Side-chain edits in a nanobody designed against a Sunxiuqinia DUF721 protein

The starting design is a 120-residue nanobody (VHH) directed at a DUF721 domain-containing protein from Sunxiuqinia, of which the sequence shown may be one domain. All structures and binding outcomes described here come from computation, and none has been measured. Residues are numbered sequentially along each chain, not by an antibody scheme.

Target sequence: MRRSNTQKLSDILKDYIEENRLGKKLTEVDLIASWEKVVGPMIAKYTESLRINNGTLFVKSSSPALRSELVMMKEQLKARLNEQAGEDIIKEIIFR

Starting design: QVQLQESGGGLVQPGGSLRLSCAASGSFRSIPFMGWYRQAPGKQREQVATIFSRGSTLYADSVKGRFTISRDNAKNTVYLQMNSLKPEDTAVYYCNAHYLDSSDRLLDSWGQGTQVTVSS

The nanobody sits against a helical surface. Its CDR1 residues P32 and F33 cover target M73, with F33 also reaching target I43. In CDR2, F52 and L58 share a hydrophobic patch that includes target I43 and L66, while S56 hydrogen-bonds to target E69. CDR3 forms hydrogen bonds with target V38, Q76 and R80. From the framework, Y37 and Q47 meet target P41, and D61 forms a salt bridge with target K45.

1. The first trial combines P32->R in CDR1 with L100->I, L106->Y and L107->A in CDR3, and predicted affinity increases. L106 offered only a backbone hydrogen bond to target R80. Y106 keeps it, lies against target V39, M73, Q76, L77 and R80, and hydrogen-bonds to the V39 backbone. R32 extends to target E69, I100 adds target M73, and A107 grazes target R80. An aromatic ring filling a partly hydrophobic surface is a plausible cause, but the pose also shifts and no edit is isolated. All four enter the running best.

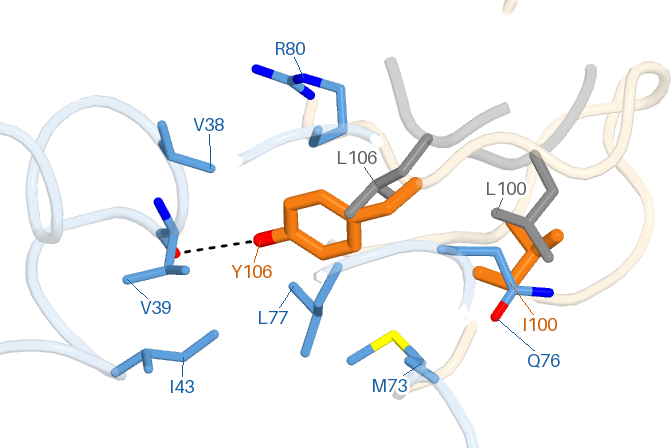
L106->Y and L100->I are shown near target V39, M73, Q76, L77 and R80, with old side chains gray, new ones orange and target residues blue. In every panel, a dashed line is a polar contact in that particular model; the description keeps to bonds found in a majority of the models.

2. F33->R in CDR1 and Y106->F in CDR3 give a large predicted loss, and neither is kept. The variant cannot be placed reliably on the target. F33 lay among target M42, I43, L66 and E69, a mostly nonpolar setting that may accommodate a charge poorly. F106 lacks the hydroxyl that can bond to the target V39 backbone. Either change could be responsible.

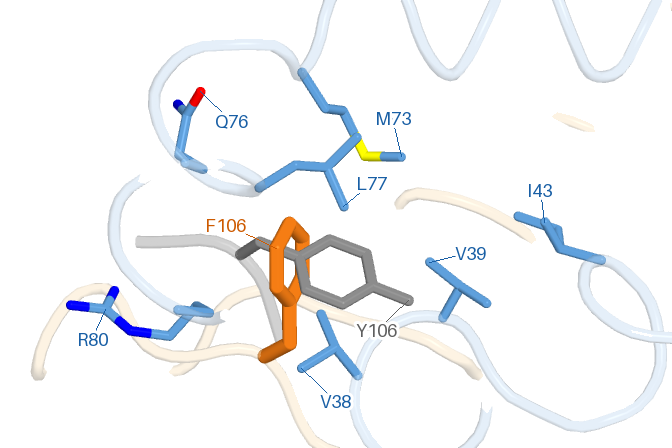
Y106->F is shown with target V39, M73, Q76, L77 and R80.

3. With L58->M in CDR2 and Y106->E in CDR3, the design is far inferior by the score and is discarded. No dependable binding geometry emerges. Glutamate replaces a ring with a negative charge beside target V39, M73 and L77, which probably costs more than nearby target R80 can repay. The flexible methionine may also disturb the contact that L58 made with target Y46.

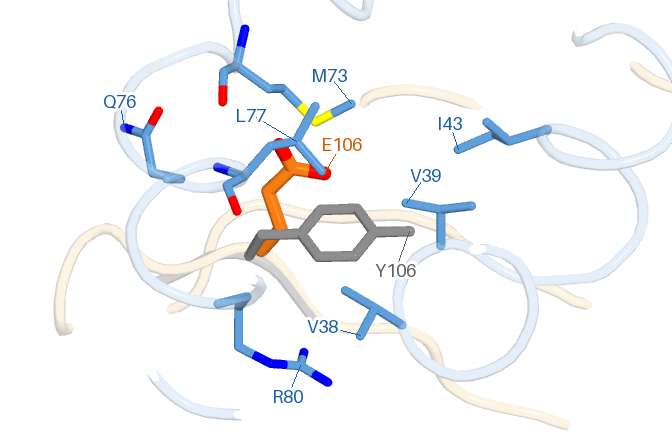
Y106->E, with the variant laid onto the earlier design's pose, is shown near target V39, M73, L77 and R80.

4. F33->Y is tried alone in CDR1, and the modelled interaction gets weaker. Y33 gains a hydrogen bond to the target V39 backbone and a contact with target M73, and keeps target I43, but leaves target M42, L66 and E69. Binder Q47 also loses its hydrogen bond to target Y46. The hydroxyl seems to reposition the ring at a cost that its new bond does not cover. F33 stays.

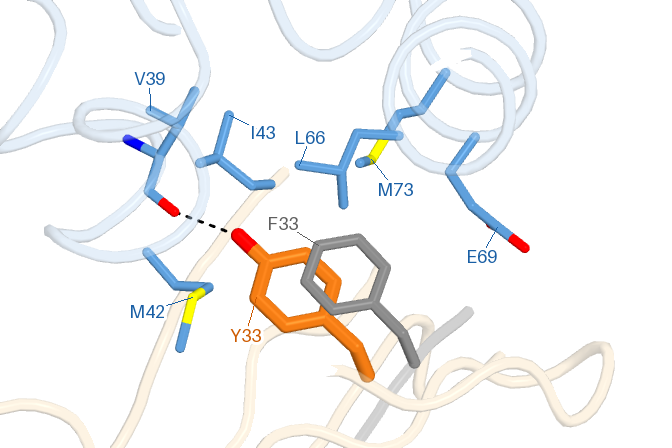
F33->Y is shown among target V39, M42, I43, L66, E69 and M73.

5. Under L58->A in CDR2 and Y106->V in CDR3, predicted affinity decreases. A58 no longer reaches target Y46. V106 retains target Q76, L77 and the backbone bond to R80, but loses V39 and M73. Both side chains are smaller, so reduced hydrophobic coverage is a likely explanation, although their shares cannot be separated. The running best is unchanged.

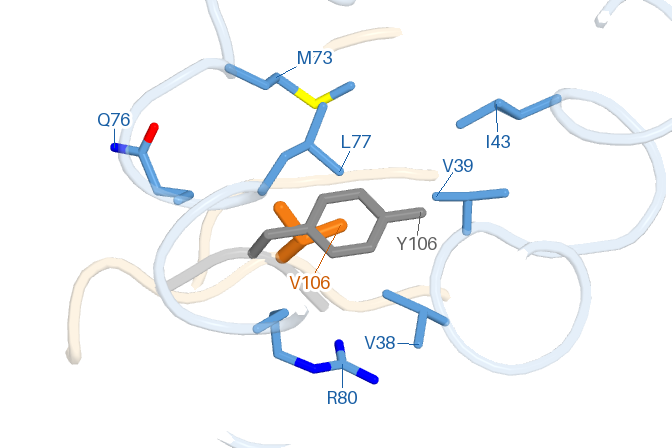
Y106->V is shown with target V39, M73, Q76, L77 and R80.

6. The neighbouring CDR2 edits F52->L and S53->N yield a predicted gain, and both are carried forward. L52 keeps the contacts of F52 with target A65 and L66 but gives up M42 and E69. N53 only brushes target E69, to which S53 was hydrogen-bonded. Since the edited residues lose contacts, these changes do not explain the gain.

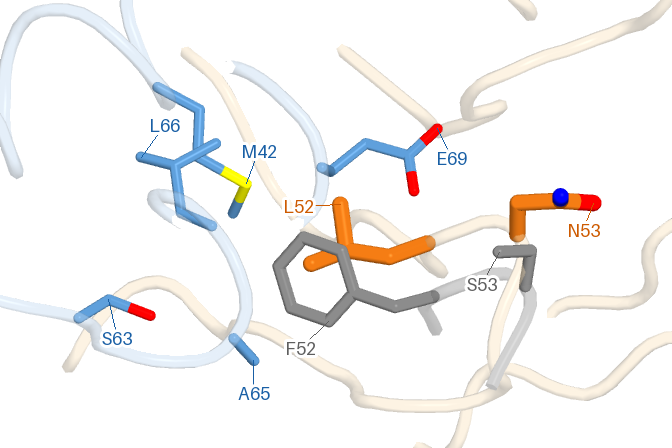
F52->L and S53->N are shown near target M42, A65, L66 and E69.

7. I100->Y in CDR3 makes the modelled interaction much weaker and is rejected. Both side chains rest against target Q76, and the only other change is a new contact between binder R54 and target E69. The contacts give no clear reason for the loss. The ring may be too bulky here, or may alter the shape of the loop.

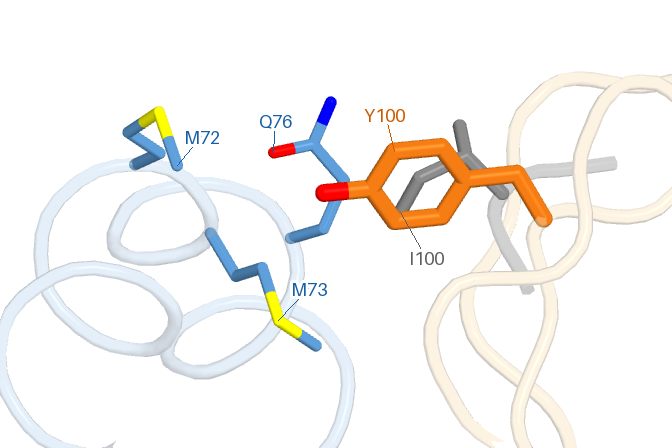
I100->Y is shown beside target M72, M73 and Q76.

8. R32->N in CDR1 and H98->Y in CDR3 leave the score essentially level. N32 keeps target M73 but loses the salt bridge to target E69. Y98 stays against target V39 without the hydrogen bond that H98 made to the target V38 backbone. The backbones of binder N53 and R54 gain hydrogen bonds to target E69, which may compensate. Neither edit is adopted.

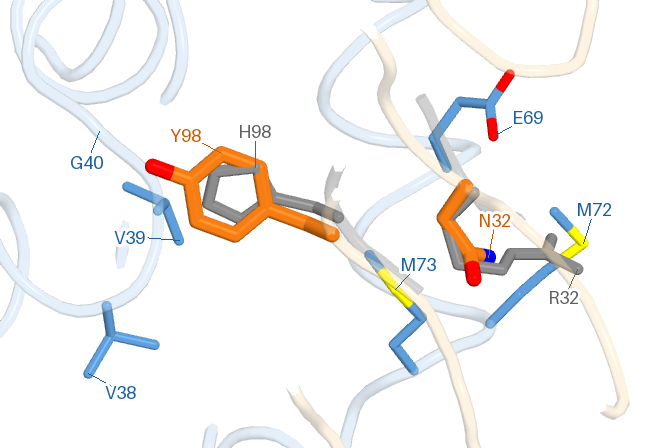
H98->Y and R32->N are shown with target V38, V39, E69 and M73.

9. S56->L in CDR2 is superior by the score and joins the running best. S56 only skimmed target A65, whereas L56 lies against both A65 and L66, taking over those contacts from binder L52. Binder R54 gains a hydrogen bond to target S68, and F33 reaches target V39. This edit stands alone, and the likely reason for its effect is that leucine covers a nonpolar patch for which serine is too small and polar.

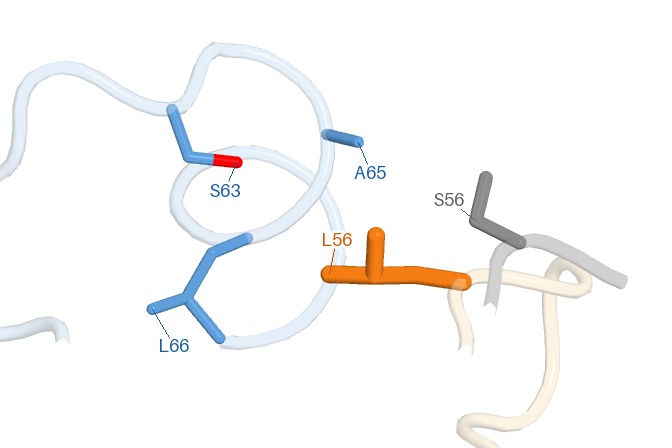
S56->L is shown next to target S63, A65 and L66.

10. F33->L in CDR1, R54->N and L58->M in CDR2, and I100->P in CDR3 together lower predicted affinity sharply. The resulting arrangement is too uncertain to interpret. The edits remove a ring from target V39, I43 and M73, shorten the side chain bonded to target S68, change the one on target M42 and Y46, and constrain the backbone near target Q76. None can be singled out, and all are dropped.

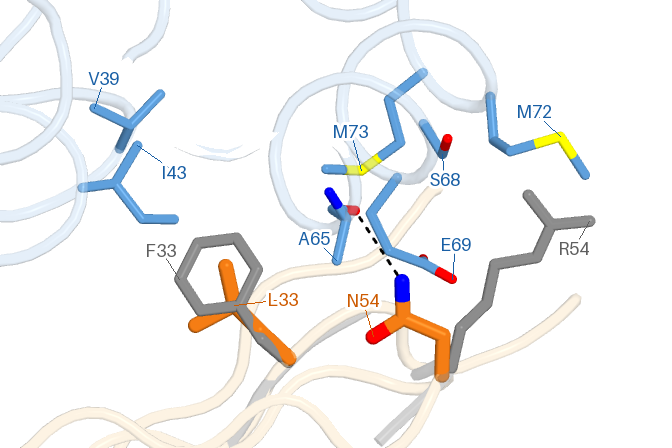
R54->N and F33->L are shown with target V39, I43, S68, E69 and M73.

11. A large predicted loss follows L58->V in CDR2 and I100->L in CDR3, so neither is retained. V58 still meets target M42 and Y46, and L100 adds target M73 to Q76. Elsewhere, binder F33 loses target V39 and M73, and Q47 loses target P41. Altered side-chain length and branching may be felt across the interface, although the local contacts do not account for so large a loss.

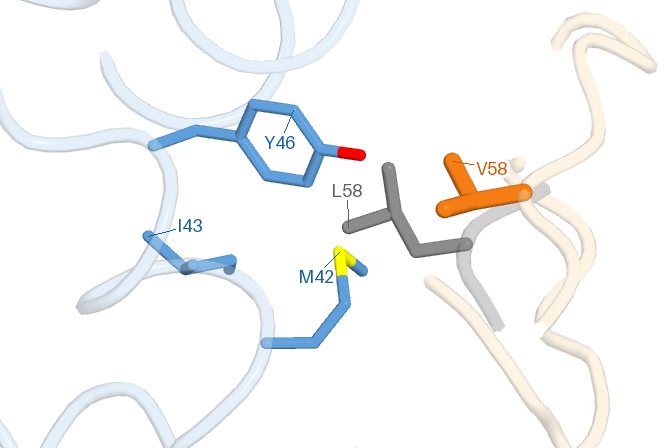
L58->V is shown against target M42, I43 and Y46.

12. R32->Y in CDR1 is markedly inferior by the score. Y32 abandons target M73 and the salt bridge to target E69, settling on target Q76, while binder D104 loses its hydrogen bond to Q76. N32 also lacked the salt bridge, with no net loss alongside Y98, so charge is probably not the whole explanation. The displaced ring may be disturbing CDR3. R32 is kept.

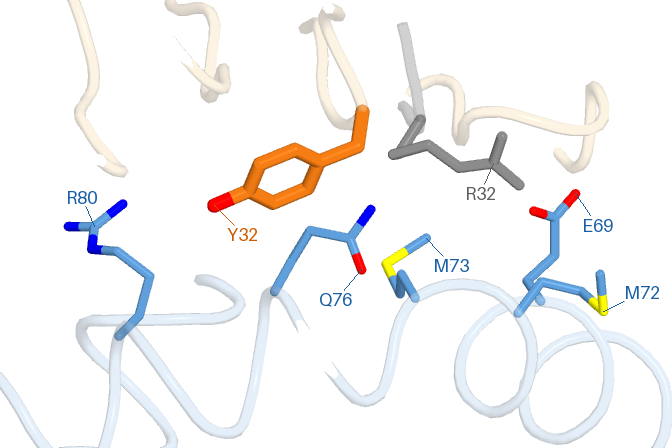
R32->Y is shown near target E69, M73, Q76 and R80.

13. With L52->Y in CDR2 and Y106->N in CDR3, the modelled interaction weakens greatly, and the pair is set aside. The variant has no trustworthy placement. Small, polar asparagine is unlikely to replace a ring spread over target V38, M73, Q76, L77 and R80. The larger side chain at binder position 52, where leucine touched target E69, may also contribute.

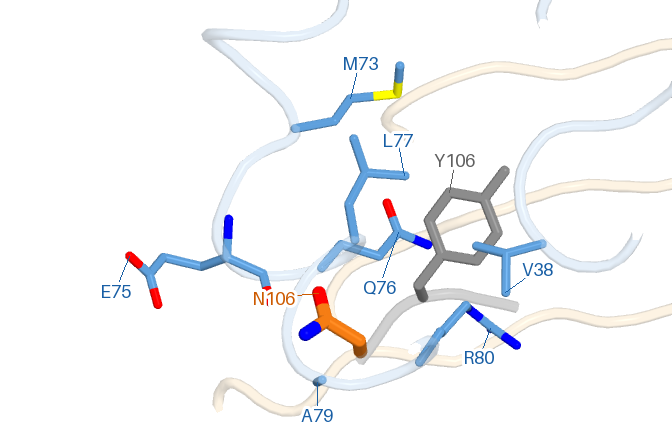
Y106->N is shown with target V38, M73, Q76, L77 and R80.

14. L58->F and Y59->I, both in CDR2, bring a steep decrease in predicted affinity. F58 keeps target M42 and Y46 and adds S63, while I59, like Y59, scarcely meets target M42. The pose shifts, breaking the bond from binder R54 to target S68 and the salt bridge from binder D61 to target K45. The larger ring at position 58 may push the nanobody out of place, though it is not tested alone. Both edits are rejected.

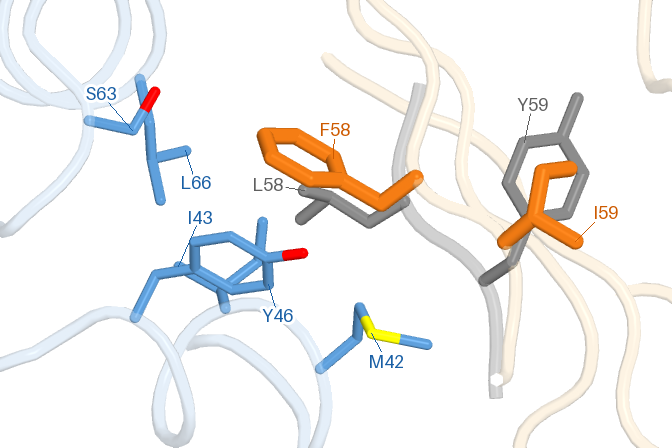
L58->F and Y59->I are shown near target M42, Y46 and S63.

15. Y59->R in CDR2 produces no appreciable change in predicted affinity. Either side chain makes only glancing contact with target M42, which suggests that this position lies at the edge of the interface and tolerates a charge. The running best keeps Y59.

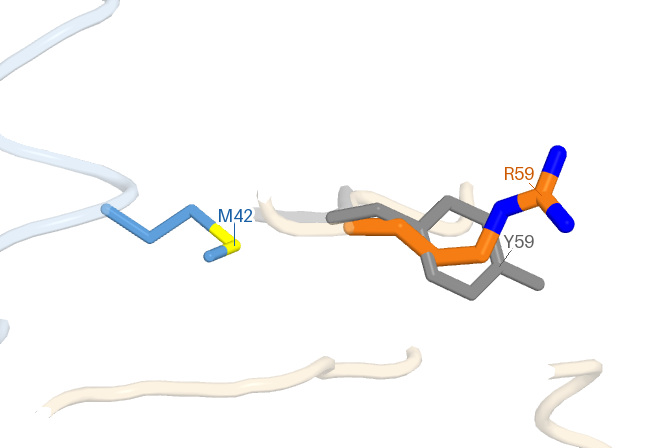
Y59->R is shown beside target M42.

16. T50->I and L52->F in CDR2 make the modelled interaction stronger, and both are adopted. I50 keeps the contact of T50 with target M42 and adds I43. The restored F52 covers target I43 and L66 as well as E69, the sole partner of L52. Binder F33 loses target V39. The pair probably fills the hydrophobic patch more completely, though neither edit can take the credit alone.

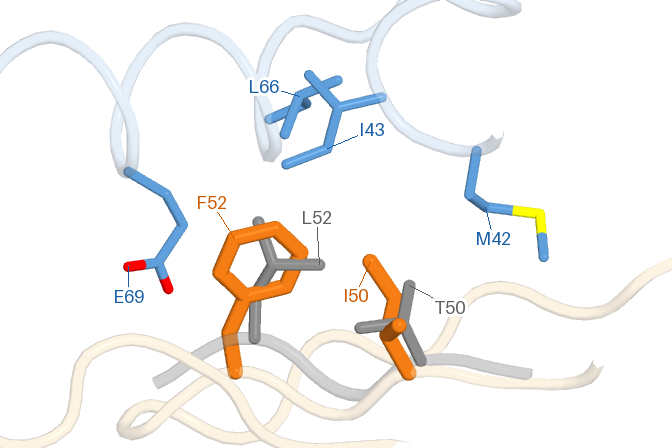
L52->F and T50->I are shown with target M42, I43, L66 and E69.

The design from trial 16 is the best overall. It is far superior to the start by the score, and its interface is predicted with confidence. It carries P32->R, T50->I, S53->N, S56->L, L100->I, L106->Y and L107->A.

Final design: QVQLQESGGGLVQPGGSLRLSCAASGSFRSIRFMGWYRQAPGKQREQVAIIFNRGLTLYADSVKGRFTISRDNAKNTVYLQMNSLKPEDTAVYYCNAHYIDSSDRYADSWGQGTQVTVSS

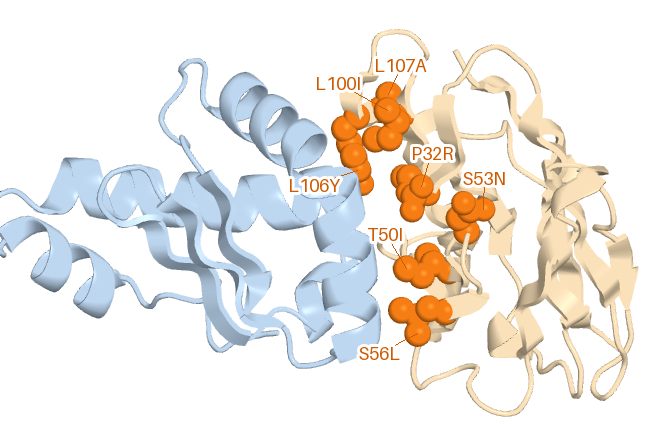
The whole final complex is shown with the target pale blue, the binder pale orange and the side chains that differ from the start as orange spheres.

The predictions favor close hydrophobic coverage of this target's helices. Binder F33, I50, F52, L56 and L58 together cover target M42, I43, Y46, A65, L66 and M73. Single edits support phenylalanine over tyrosine at position 33 and leucine over serine at 56. In CDR3, the predictions favor isoleucine at 100 against target Q76, and tyrosine at 106 across target V38, M73, Q76, L77 and R80. Every replacement of Y106 or L58 accompanies a predicted loss, though always alongside other edits.

Polar contacts surround this core: binder R32 with target E69, R54 with target S68, D61 with target K45, D104 with target Q76, and Q47 and H98 with the target backbone. Those of R32 and H98 appear replaceable when edited together, and position 59 accepts arginine. The predictions argue against tyrosine at binder positions 32, 33 and 100 and, less directly, against charge at 33, small or charged side chains at 106, and a change of size or shape at 58.